# Designing a nanobody against Pontibacter MtrA

The target is listed as decaheme cytochrome c MtrA from Pontibacter, and the sequence used may be a single domain. The binding site spans a helical surface and neighboring strands.

Target sequence: MNQTELTELVLGLKDKGLTVAFAESCTAGMLASEFVKAKGSSDVLKGSLVVYQPSVKQKLLGVKKETLDLYTAESQQVTNEMVMGLKKALDADISIATTGLAGPGASENEEKPVGTMFVSFLYDGKAEEFREVFKGNTESIRKQLVEFIFKKLKGVLEQHYDR

Starting nanobody (VHH), 125 residues: QVQLVESGGGSVQAGGSLRLSCAASGSTSSIQTFGWFRQAPGKEREGVAALLREYGITYYADSVKGRFTVSLDNAKNTVYLQMNSLKPEDTALYYCAANTYSSFGLPPPSEYAYWGQGTQVTVSA

Numbering runs sequentially along each chain, not by an antibody scheme. All structures and binding effects here are computed, and none is measured. Each design is compared with the parent sequence, meaning the best one so far.

## 1. Hypothetically, would Y101V make binding worse or better?

The binder's Tyr101, in CDR3, rests against target Tyr71 and Gln77. Binding is predicted to be better with valine, so Y101V enters the parent sequence. Valine keeps both contacts, suggesting that a compact nonpolar group fits this spot more comfortably than a ring.

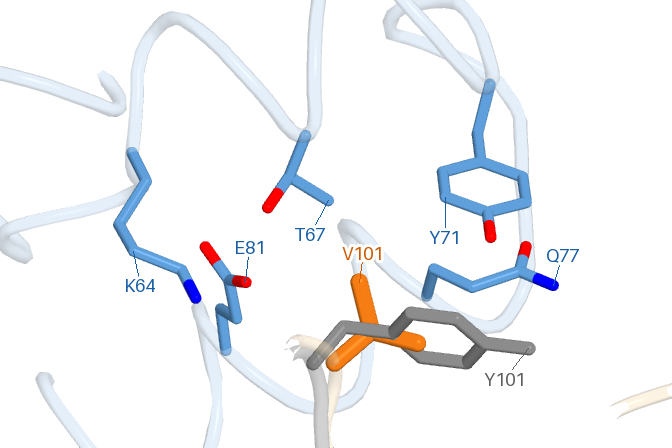
Y101V near target Tyr71 and Gln77, with the old side chain gray, the new one orange and target residues blue. Each close-up shows one of several predicted models, with close polar atoms joined by dashes; the discussion ignores those that don't recur across predictions.

## 2. What happens to affinity when V101G is introduced?

The binder's Val101 now covers target Tyr71 and Gln77. Predicted affinity falls sharply, and valine stays. Glycine makes no lasting contact, and binder Ser102 loses its packing against target Met84. Removing the side chain probably leaves a gap and loosens the loop.

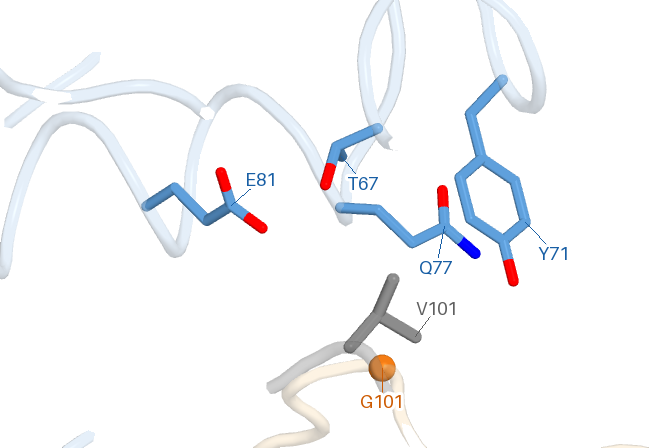
V101G beside target Thr67, Tyr71, Gln77 and Glu81.

## 3. Is F104G harmful or helpful?

The binder's Phe104, in CDR3, nestles among target Asn80, Val83, Met84, Ala127, Glu128 and Glu129, and its backbone hydrogen-bonds to Glu129. The substitution is predicted to be very harmful and is dropped. No reliable binding arrangement emerges, probably because the ring anchors the loop between helix and strand.

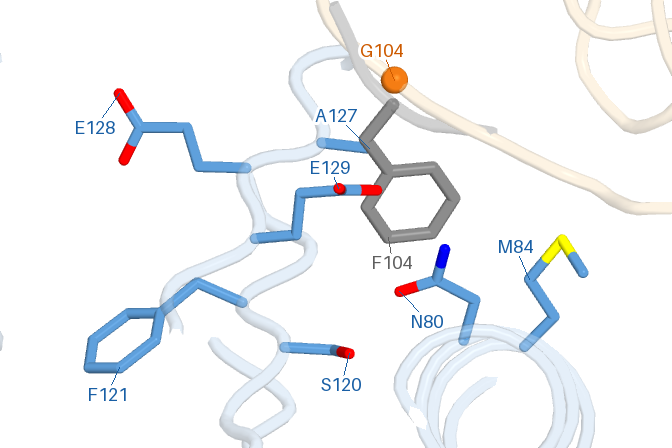
F104G laid onto the parent's pose, near target Asn80, Met84 and Ala127.

## 4. Would I57L make binding worse or better?

In CDR2, the binder's Ile57 lies against target Gly125 and Lys126. Modelled binding is far worse, so isoleucine stays. The complex cannot be placed with confidence. Since the two side chains are equal in size, the position of the branch may matter.

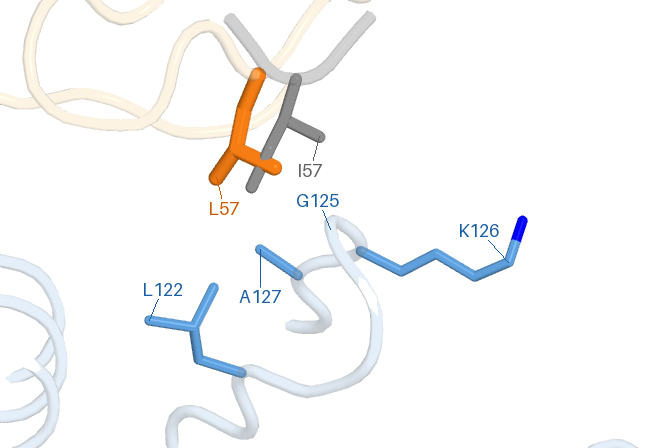
I57L beside target Leu122, Gly125, Lys126 and Ala127.

## 5. What happens to affinity with N99V?

The binder's Asn99, in CDR3, has no consistent contact with the target. Computed affinity holds about steady, and the parent sequence is unchanged. Valine makes no stable contact either, so it has little apparent chance to contribute. Binder Ser102 loses its packing on target Met84 without evident cost.

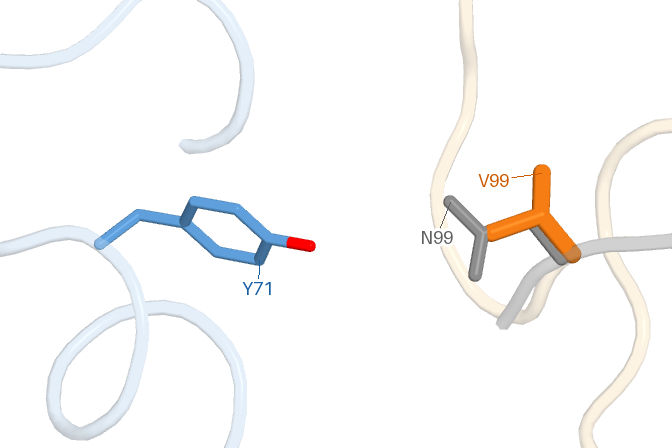
N99V with target Tyr71.

## 6. Is V101R harmful or helpful?

The binder's Val101 touches target Tyr71 and Gln77. Arginine appears very harmful to predicted binding and is not kept. It packs and hydrogen-bonds with Tyr71 but gives up Gln77. A long, charged side chain seems a poor fit here, even with an added hydrogen bond.

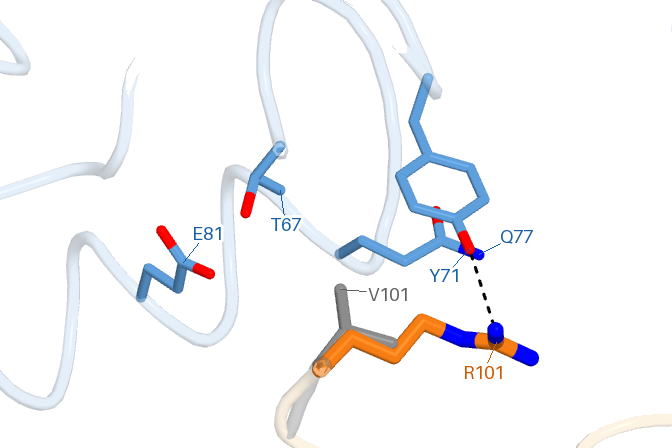
V101R beside target Tyr71, Gln77 and Glu81.

## 7. Would Q32D make binding worse or better?

The binder's Gln32, in CDR1, only grazes target Lys64. The prediction is neither better nor worse, and glutamine stays. Aspartate forms a salt bridge with Lys64 but also sits near the target's negative Glu81, so attraction and repulsion may cancel.

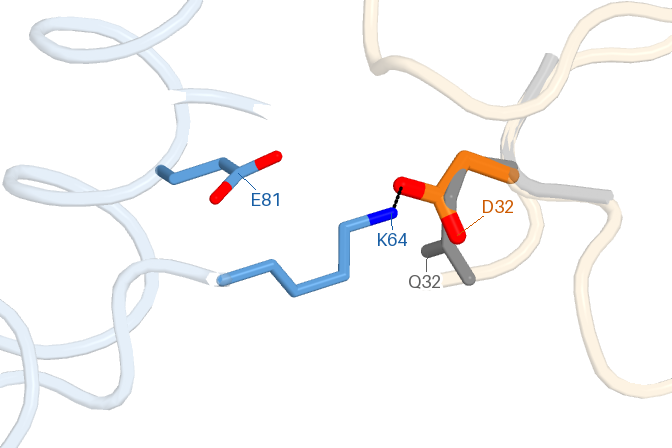
Q32D with target Lys64 and Glu81.

## 8. What happens to affinity with F104R?

The binder's Phe104 reaches from target Val83 and Met84 across to Ala127, Glu128 and Glu129. Expected affinity falls steeply, and phenylalanine remains. No dependable pose is found. Despite the nearby glutamates, this partly nonpolar hollow probably cannot accommodate a charge in place of the ring.

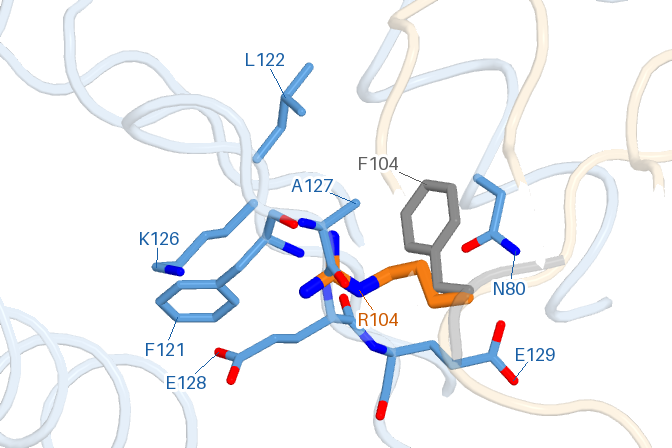
F104R laid onto the parent's pose, near target Asn80, Ala127, Glu128 and Glu129.

## 9. Are Y55F and G105R together harmful or helpful?

The binder's Tyr55, in CDR2, contacts target Met84, Lys87 and Leu122 and hydrogen-bonds to the Met84 backbone. Its Gly105, in CDR3, makes no regular contact. The pair is predicted to be helpful, and both join the parent sequence.

Phe55 gives up the hydrogen bond but keeps the packing and adds target Lys88. Arg105 lies against target Glu129 and forms a salt bridge with it. Binder Glu54 also gains packing on target Lys88, as does binder Phe104 on target Ser120. Closer nonpolar packing and the new charge pair are both plausible causes, but neither substitution is tested alone.

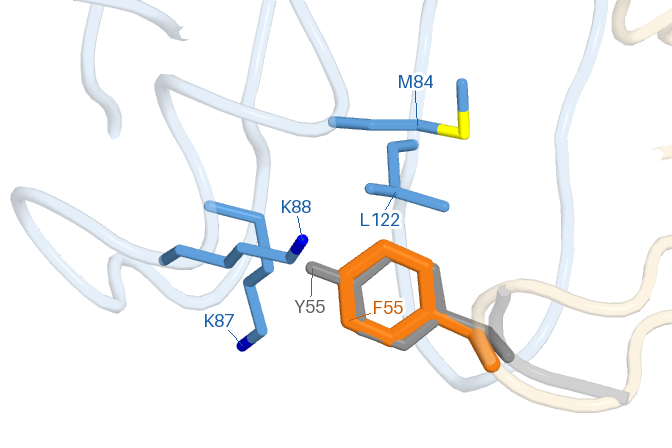
Y55F beside target Met84, Lys87, Lys88 and Leu122.

## 10. Would F104H make binding worse or better?

The binder's Phe104 now touches target Ser120 as well as its earlier helix and strand partners. Binding is predicted to be much worse, and the design is set aside. Histidine yields no convincing pose, suggesting that a smaller, polar ring cannot stand in for a hydrophobic one.

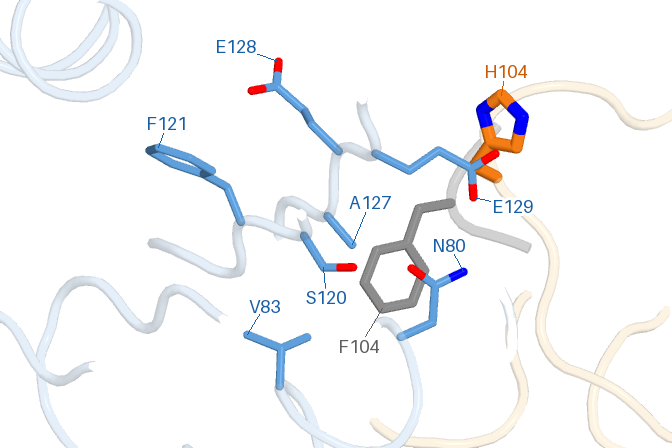
F104H laid onto the parent's pose, near target Val83, Ser120 and Glu129.

## 11. What happens to affinity with F104L?

The binder's Phe104 contacts include target Val83, Met84 and Ser120. Predicted affinity falls, though less than with histidine, and phenylalanine stays. Leucine loses those three contacts while keeping target Asn80, Ala127, Glu128 and Glu129, including the hydrogen bond. Binder Glu54 also stops packing on target Lys88. Leucine seems suitably nonpolar but too small to fill the hollow.

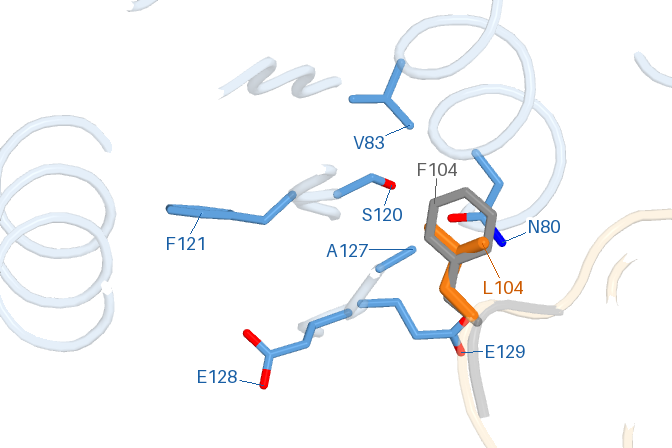
F104L among target Asn80, Val83, Ser120, Ala127 and Glu129.

## 12. Is S102Y harmful or helpful?

The binder's Ser102, in CDR3, touches target Met84 and hydrogen-bonds through its backbone to target Asn80. The substitution is apparently neither in the prediction, so serine stays. Tyrosine keeps both interactions and adds target Glu81, while binder Glu54 loses contact with Met84. The backbone bond may matter more here than the side chain.

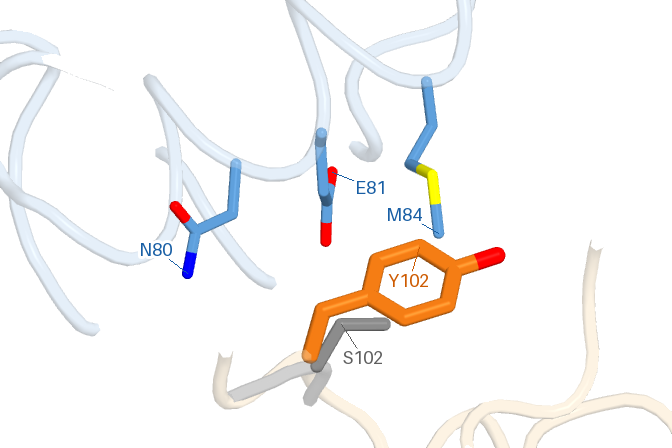
S102Y beside target Asn80, Glu81 and Met84.

## 13. Would Y59R make binding worse or better?

The binder's Tyr59, in CDR2, hydrogen-bonds to the backbone of target Ala127. Computed binding is far worse, and tyrosine is retained. Arginine makes a hydrogen bond to the same backbone, so the contacts do not explain the drop. The ring's rigidity may be important.

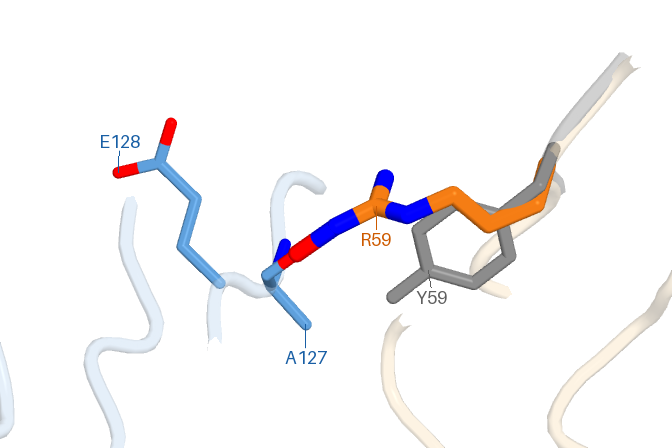
Y59R beside target Ala127 and Glu128.

## 14. What happens to affinity when I57L enters the current parent sequence?

The binder's Ile57 now meets target Gly125, Lys126 and Ala127. Modelled affinity falls, less severely than in design 4, and isoleucine again stays. Leucine keeps the first two contacts but misses Ala127, and binder Glu54 loses its packing on target Lys88. Isoleucine's branch near the backbone probably suits this surface better.

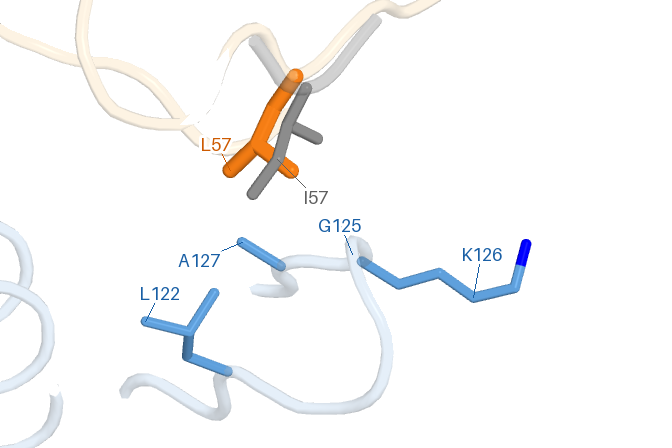
I57L with target Gly125, Lys126 and Ala127.

## 15. Is S103P harmful or helpful?

The binder's Ser103, in CDR3, just brushes target Asn80 and Glu129. Proline is predicted to be helpful and enters the parent sequence. Its own contacts are equally faint. Elsewhere, binder Gln32 gains a hydrogen bond to target Glu81, while binder Ile57 leaves target Lys126 and binder Thr100 loses its backbone bond to target Lys64. These exchanges give no clear explanation, but proline may stiffen the loop beside Phe104.

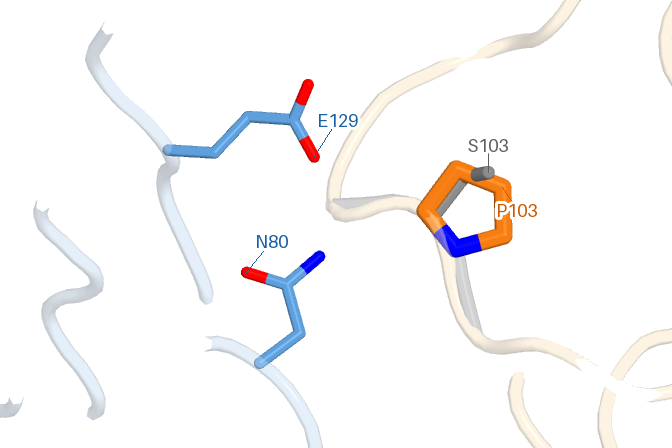
S103P beside target Asn80 and Glu129.

## 16. Would L52T make binding worse or better?

The binder's Leu52, in CDR2, makes only light contact with target Ala127. Predicted binding is much worse, so leucine stays. Threonine has no persistent target contact, and the three contact changes of design 15 reverse. So slight a direct contact hardly accounts for the loss; leucine may instead support the neighboring loops.

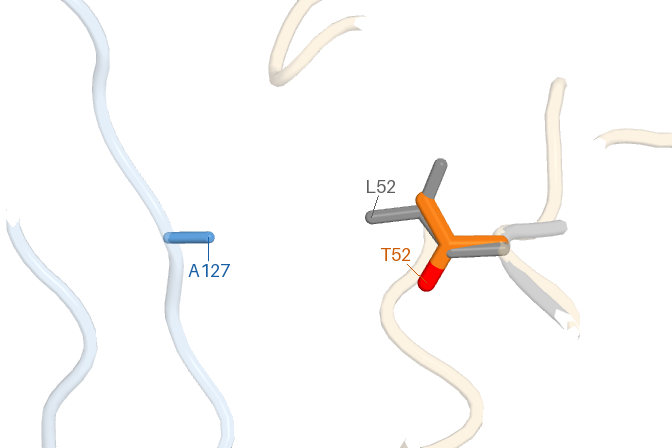
L52T with target Ala127.

## Which design comes out best?

Design 15, carrying Y55F, Y101V, S103P and G105R, is predicted to bind far better than the starting nanobody, and its interface is modelled with confidence.

Final sequence: QVQLVESGGGSVQAGGSLRLSCAASGSTSSIQTFGWFRQAPGKEREGVAALLREFGITYYADSVKGRFTVSLDNAKNTVYLQMNSLKPEDTALYYCAANTVSPFRLPPPSEYAYWGQGTQVTVSA

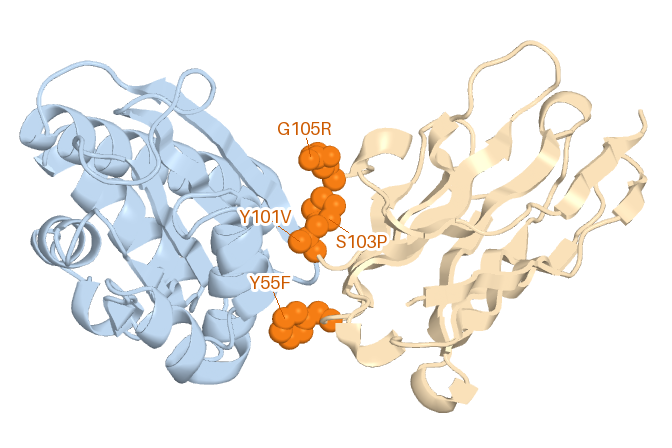
The final complex, with the target pale blue, the binder pale orange and side chains that differ from the start as orange spheres.

## What does this target want from a binder?

The predictions favor a large hydrophobic ring at binder position 104, filling the hollow lined by target Val83, Met84, Ser120 and Ala127. They also favor compact, nonpolar Val101 against target Tyr71 and Gln77. Proline is preferred over serine at binder position 103, while 102 accepts serine or tyrosine, both keeping the backbone bond to target Asn80.

In the binder's CDR2, the models favor keeping Leu52, branched Ile57 against target Gly125 and Ala127, and aromatic Tyr59 bonded to the Ala127 backbone. Binder Phe55 on target Met84 and Leu122 is favored together with binder Arg105 opposite target Glu129. Binder Glu54 forms a salt bridge with target Lys88, though it is never varied.

The predictions argue against smaller or polar side chains at binder position 104, glycine or arginine at 101, threonine at 52, leucine at 57 and arginine at 59. An added hydrogen bond or salt bridge does not by itself improve predicted binding when it costs packing or brings like charges together.